The binder, a nanobody, covers a mostly helical surface of a bacterial DUF2249 domain-containing protein. One helix supplies most of this patch, mixing hydrophobic, polar and charged side chains, with a second helix and a strand at its edges.

Target sequence: MHYLARLPEGEQNDTAKETALTAEDRPLDVRSEAPARRHSLIFETWTSLGAGEGFVLINDHDPKPLYYQFAAEHDGEFTWDYQEEGPETWRVRIGRTAA

Starting nanobody sequence: EVQLVESGGGVVQPGGSLRLSCAASGFTFSDSGMYWYRQAAGIERELIASIMSFGMTYYVDSVKGRFTISRDNSENTMYLQMNSLRAEDTGLYYCAALESYYDGGYYSYTEYWGQGTLVTVSS

Backbone model:
């Protein structure tokens, strides 16, 4: 599955947007998983990424607490781009920086 | 005490095959992501394949189609089937595991590492 939500703010340029749109990013849909399992699957997937790679987290709620964990543990090493902002479905591209 | 023990390394000619094993103990294997890394002489260790706790797999491009990662949760063992081996596949192959915990207020994880098994591809 591959579709993108427009972000009205935070866009830097078409090249960065189109890199995110290339959609070799793996979807990780955790909506059918028990809450305790979602965290482990997200970090298992994160650990599998090489430089510049990413995945699209699909969640039934805003995963903002996860953003704070990434900011605390991986500052400067990740990107976070909302692709869909609810109310029922939330999509966030979580990527590993190129360097 | 957590242990990851790799085995199955050896000397093989180009085009040959090897199967690596990683026997795990001391943690809940079935709830953990498992990973193969390789390190060639003078180069940083690189991730080459991963298998999620529920079986999804990922590969770097250089091994895709040649290597197959798998796991057997009843035996607490991960495998790497390596086919069509090339000289550039020579190196130390490390098993790694990611175990996640919830401590009542924060999700955290721990990485565990094996000691490596040597693979040499030469004529």

All structures and binding effects described here are computed predictions, and none has been measured. Residues are numbered sequentially along each chain, not by an antibody scheme. Every substitution is in the binder, and each variant is made from and compared with the working design, the best one so far.

## Variant 1: S32->N/Y58->Q

Q: Does S32->N/Y58->Q damage the interface with the target?

A: Yes, predicted binding suffers. In the working design, binder S32 in CDR1 only grazes target E44, while Y58 in CDR2 rests against target R26 and S48. The variant has no reliable pose, so its contacts are unknown. Losing the aromatic ring may be the cost, but the two substitutions are not tested separately.

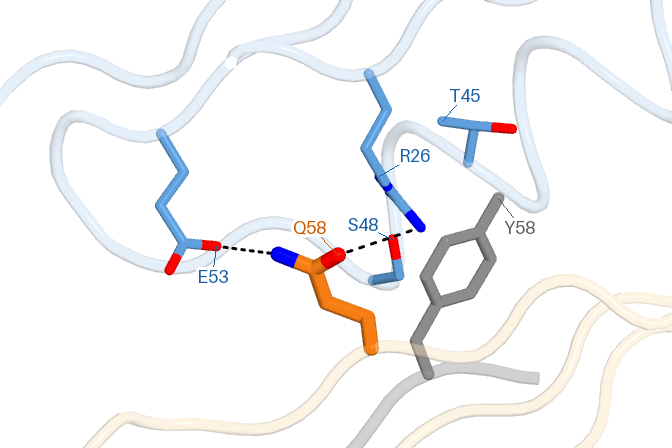
Y58->Q is shown with the old side chain in gray, the new one in orange, and target R26, T45, S48 and E53 in blue. Dashes in these pictures mark polar contacts in a single prediction; some don't hold up in repeat predictions, and the text doesn't count them.

## Variant 2: Y35->T/Y107->N

Q: True or false: compared with the working design, Y35->T/Y107->N changes binding very little.

A: False; modelled binding deteriorates sharply. Binder Y35 hydrogen-bonds to the backbone of target E44 and lies against T47 and S48. Binder Y107, in CDR3, leans on target H39 and makes a backbone hydrogen bond with Q69. No dependable pose emerges with the shorter side chains, which probably cover less surface, though either could be responsible.

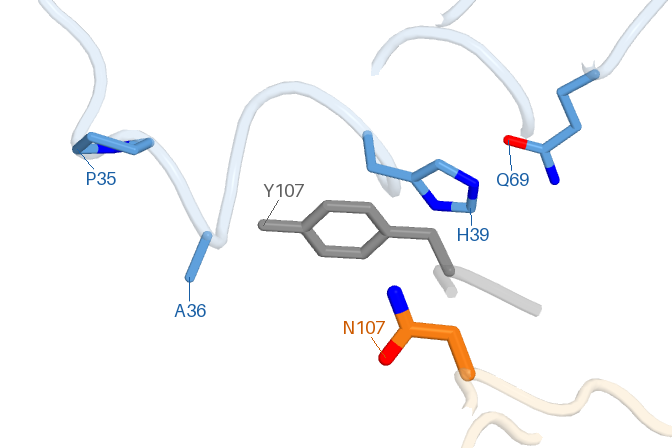
Y107->N is overlaid on the earlier pose beside target P35, A36, H39 and Q69.

## Variant 3: L98->E

Q: Does L98->E sacrifice binding strength?

A: Yes, a great deal of predicted strength is lost. Binder L98 in CDR3 sits against target F43 and E44, and the glutamate variant cannot be placed with confidence. A carboxylate would probably be poorly hydrated beside the phenyl ring and repelled by the target's own glutamate.

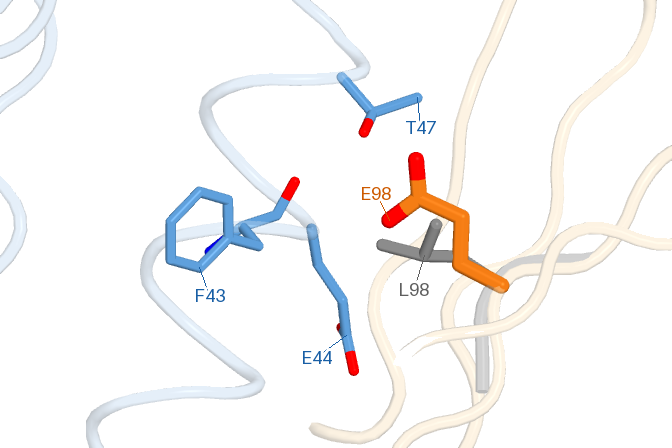
L98->E is overlaid on the earlier pose near target F43, E44 and T47.

## Variant 4: Y107->Q

Q: Is Y107->Q a neutral change as far as binding goes?

A: No, it is predicted to be highly detrimental. The binder gives up the ring that meets target H39, and its new pose is uncertain. Glutamine could in principle keep the backbone hydrogen bond with target Q69, so the loss suggests that the tyrosine side chain itself matters.

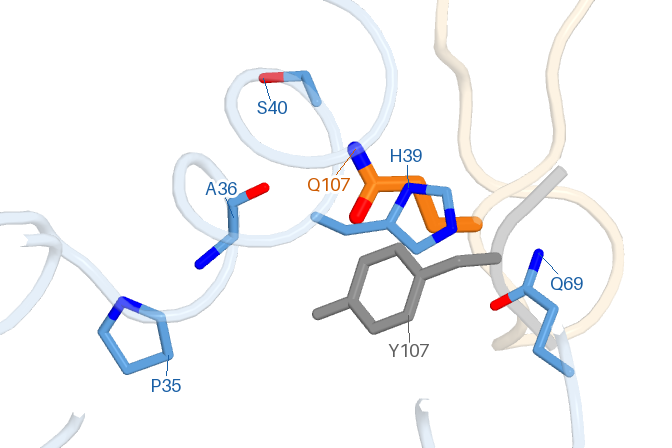
Y107->Q is set on the earlier pose with target P35, A36, H39, S40 and Q69.

## Variant 5: S100->H

Q: Can you tell whether S100->H damages the interface?

A: Yes, binding is expected to suffer badly. Binder S100 in CDR3 fits against target S40, one small side chain facing another. The histidine variant yields no trustworthy pose, plausibly because a rigid ring needs more room than this spot offers.

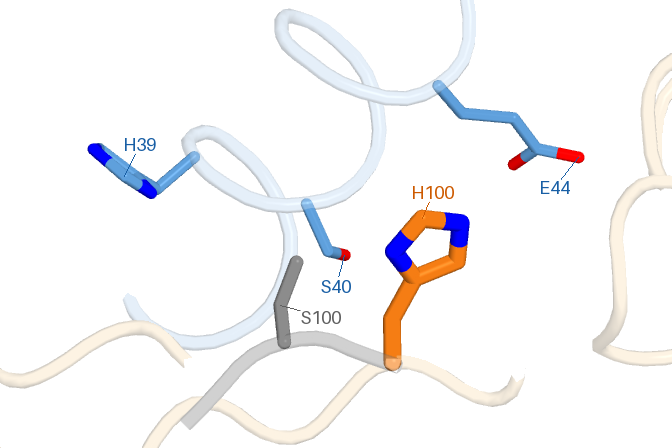
S100->H appears with target H39, S40 and E44.

## Variant 6: G33->A

Q: True or false: G33->A makes little difference to binding.

A: False; computed binding deteriorates. Binder G33 in CDR1 hydrogen-bonds through its backbone to target E44. The contacts of alanine are unresolved, but its methyl group may crowd this close approach or disfavor a backbone shape that glycine adopts easily.

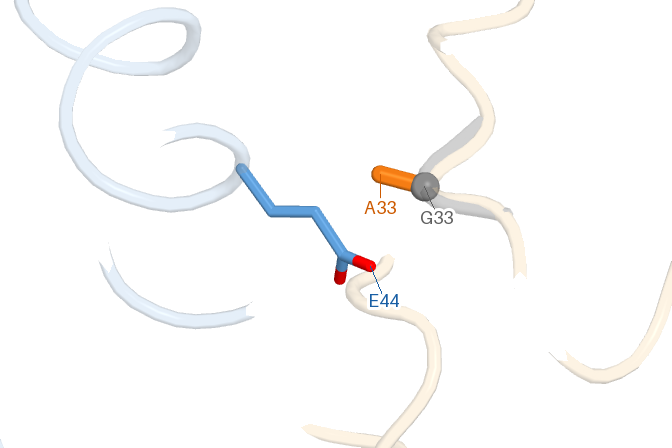
G33->A is overlaid on the earlier pose next to target E44.

## Variant 7: S100->R

Q: Does S100->R give up binding strength?

A: Yes, predicted strength falls. A long, charged side chain replaces the serine facing target S40, leaving the pose in doubt. Crowding is again a reasonable explanation, and arginine's flexibility may be why it costs less than histidine.

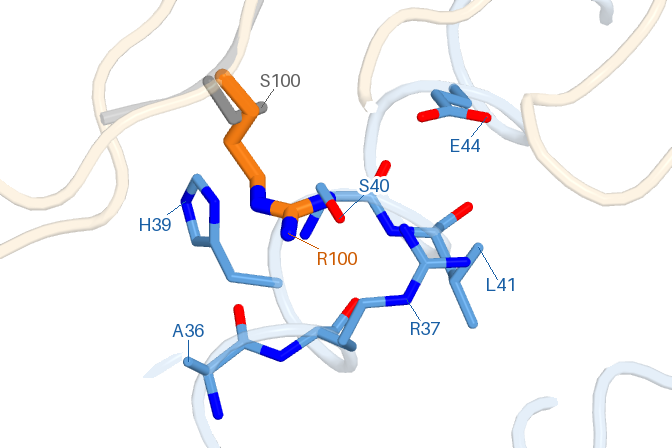
S100->R is set on the earlier pose among target A36, R37, H39, S40, L41 and E44.

## Variant 8: S100->W/Y109->M

Q: Is S100->W/Y109->M neutral for binding?

A: No, the modelled effect is severely detrimental. Binder S100 meets target S40, while Y109 in CDR3 lies against target F43 and hydrogen-bonds to H74. The variant has no convincing pose. Tryptophan's bulk fits the crowding explanation, but methionine also removes a ring and a hydroxyl, so the blame cannot be divided.

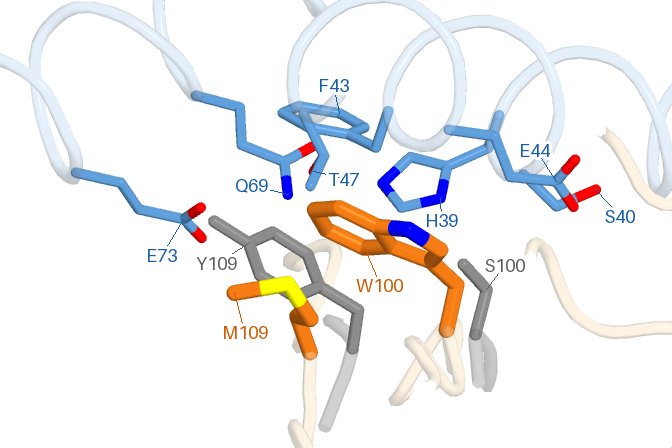
S100->W/Y109->M is overlaid on the earlier pose with target H39, S40, F43, E44, T47, Q69 and E73.

## Variant 9: M52->S

Q: Would M52->S damage the interface?

A: Yes, predicted binding suffers greatly. Binder M52 in CDR2 lies along target E44, whose side chain has a nonpolar stem beneath its charge. Serine is probably too short and polar to fill that space, although its placement is too uncertain to confirm this.

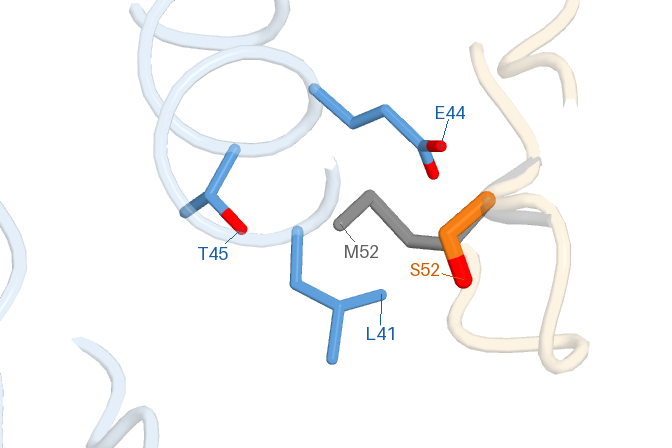
M52->S is laid onto the earlier pose near target L41, E44 and T45.

## Variant 10: F54->Q

Q: True or false: F54->Q leaves binding much as it is.

A: False; binding is predicted to weaken. Binder F54 in CDR2 makes a hydrophobic contact with target L41. No reliable pose is found for the variant, but a polar amide is likely a poorer partner for leucine than a phenyl ring is.

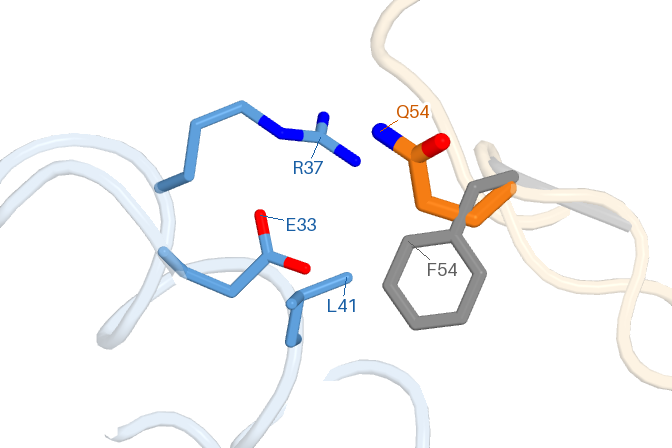
F54->Q is overlaid on the earlier pose with target E33, R37 and L41.

## Variant 11: Y106->H

Q: Does Y106->H sacrifice binding strength?

A: No, predicted strength is roughly preserved. Binder Y106 in CDR3 only brushes target Q69. With histidine the pose shifts, and this position has no steady contact with the target. There seems to be little to lose here in this design. With no clear gain either, the starting sequence remains the working design.

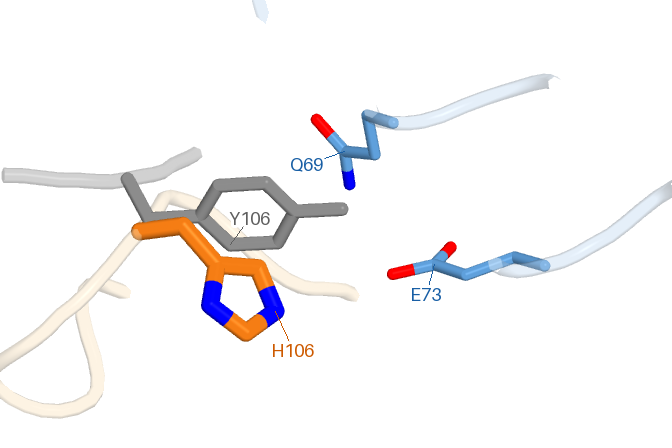
Y106->H is shown near target Q69 and E73, with the old binder laid onto the new pose.

## Variant 12: M52->L

Q: Is M52->L a neutral change for binding?

A: No, it is predicted to be beneficial. Methionine contacts target E44, whereas leucine meets both E44 and T45, and the pose shifts. Together with the serine result, this suggests that the site wants nonpolar bulk and that a branched side chain fits it better. M52->L is carried forward into the working design.

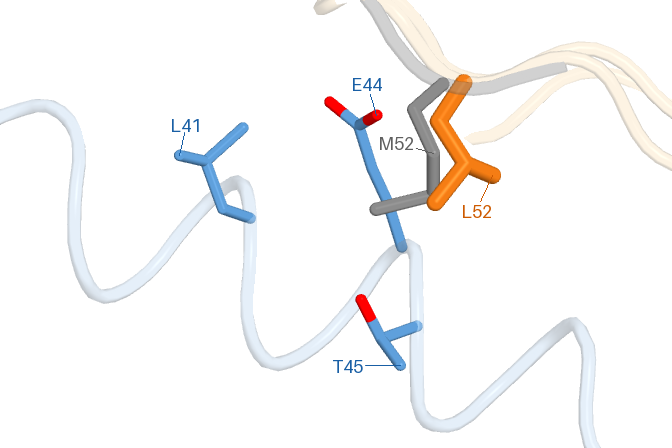
M52->L appears with target L41, E44 and T45.

## Variant 13: Y106->L

Q: Can you tell whether Y106->L harms the interface?

A: Yes, computed binding suffers heavily. In the new working design, binder Y106 rests against target Q69. Leucine keeps no stable contact, and the pose moves again. Tyrosine may matter more now than when histidine was tolerated, but both the background and the replacement differ, so the cause of the contrast remains open.

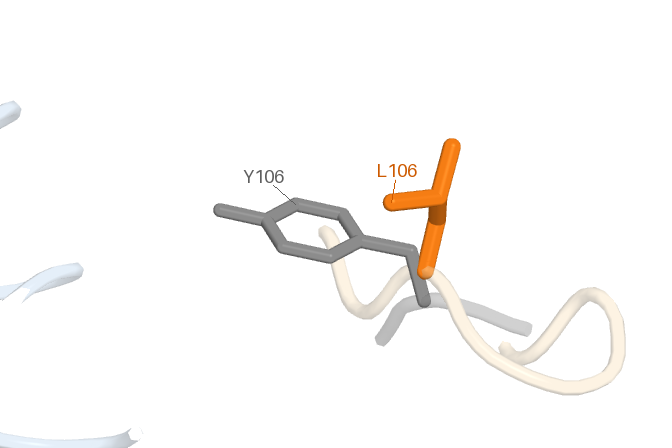
Y106->L is shown with the old binder laid onto the new pose and no target residue close enough to draw.

## Variant 14: F54->N

Q: True or false: compared with the working design, F54->N changes binding very little.

A: False; predicted binding deteriorates steeply. Binder F54 now touches target L28 as well as L41, and the asparagine variant cannot be positioned reliably. As with glutamine, an amide seems a poor match for this hydrophobic patch, and asparagine has even less reach.

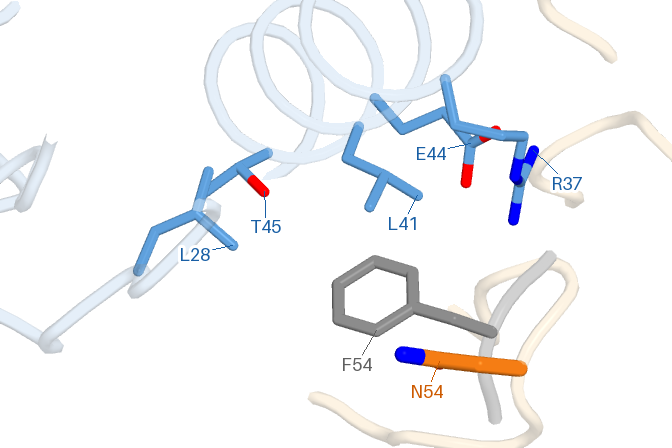
F54->N is set on the earlier pose among target L28, R37, L41, E44 and T45.

## Variant 15: F54->N/Y109->R

Q: Does F54->N/Y109->R cost binding strength?

A: Yes, much of the modelled strength is sacrificed. The binder loses the F54 ring beside target L28 and L41, along with Y109, which contacts target F43 and hydrogen-bonds to H74. The new contacts are uncertain. Because F54->N alone causes a large predicted loss, this pair says little about arginine.

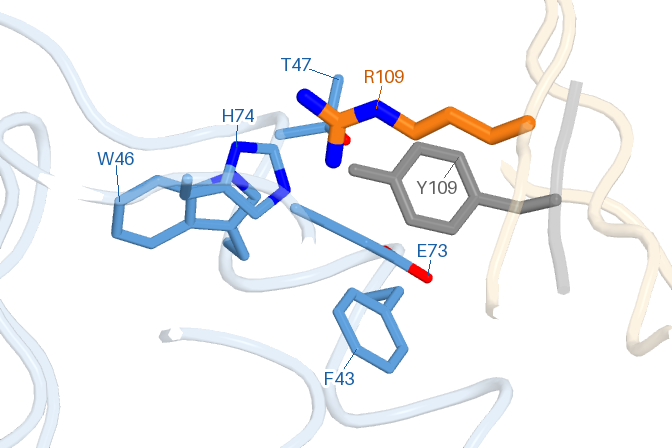
Y109->R is overlaid on the earlier pose with target F43, W46, T47, E73 and H74.

## Variant 16: Y109->R/E111->K

Q: Is Y109->R/E111->K neutral as far as binding goes?

A: No, it is predicted to be strongly beneficial. Binder R109 keeps tyrosine's contact with target F43 and gives up the hydrogen bond to H74. In exchange, it lies against target H39, hydrogen-bonds to it and forms a salt bridge with E73. Binder position 111, also in CDR3, only skims target T47 as either glutamate or lysine.

The contacts point toward arginine, whose nonpolar stem and charged tip suit a site with both aromatic and acidic residues. The charge reversal at binder position 111 could also help, however, and neither substitution is tested alone. Both join the working design.

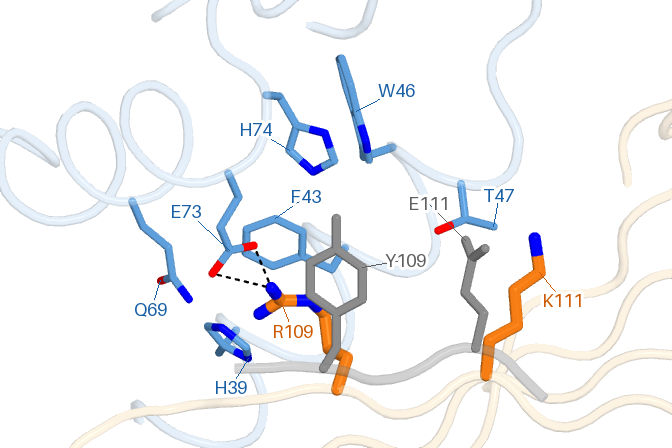
Y109->R/E111->K appears with target H39, F43, W46, T47, Q69, E73 and H74.

## What this target wants

The best design overall carries M52->L/Y109->R/E111->K. It is predicted to bind far better than the starting nanobody, with moderate confidence in the modelled interface.

Final sequence: EVQLVESGGGVVQPGGSLRLSCAASGFTFSDSGMYWYRQAAGIERELIASILSFGMTYYVDSVKGRFTISRDNSENTMYLQMNSLRAEDTGLYYCAALESYYDGGYYSRTKYWGQGTLVTVSS

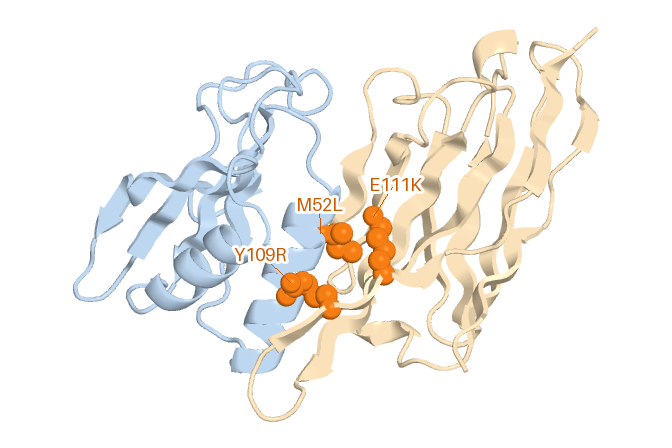
The whole final complex shows the target in pale blue, the binder in pale orange, and the side chains that differ from the start as orange spheres.

The predictions favor a binder that surrounds target E44 with hydrogen bonds and close packing. Binder Y35 bonds to its backbone, and binder S53, never varied here, bonds to target E44 and R37. Around them, the preferred binder side chains are hydrophobic: leucine at 52 against target E44 and T45, phenylalanine at 54 against target L28 and L41, and leucine at 98 against target F43 and E44.

Elsewhere in CDR3, the predictions favor a small serine at 100 facing target S40, and tyrosines at 106 and 107. In the final model, binder Y106 contacts target Q69 and hydrogen-bonds to E73, while binder Y107 covers target A36 and H39. Arginine at binder position 109 links target H39, F43 and E73, and is favored in combination with lysine at 111.

In the binder, the predictions argue against enlarging G33 or S100, placing an acid at 98, shrinking 52 to serine, trading Y106 for leucine, or replacing the rings at 54 and 107 with polar amides.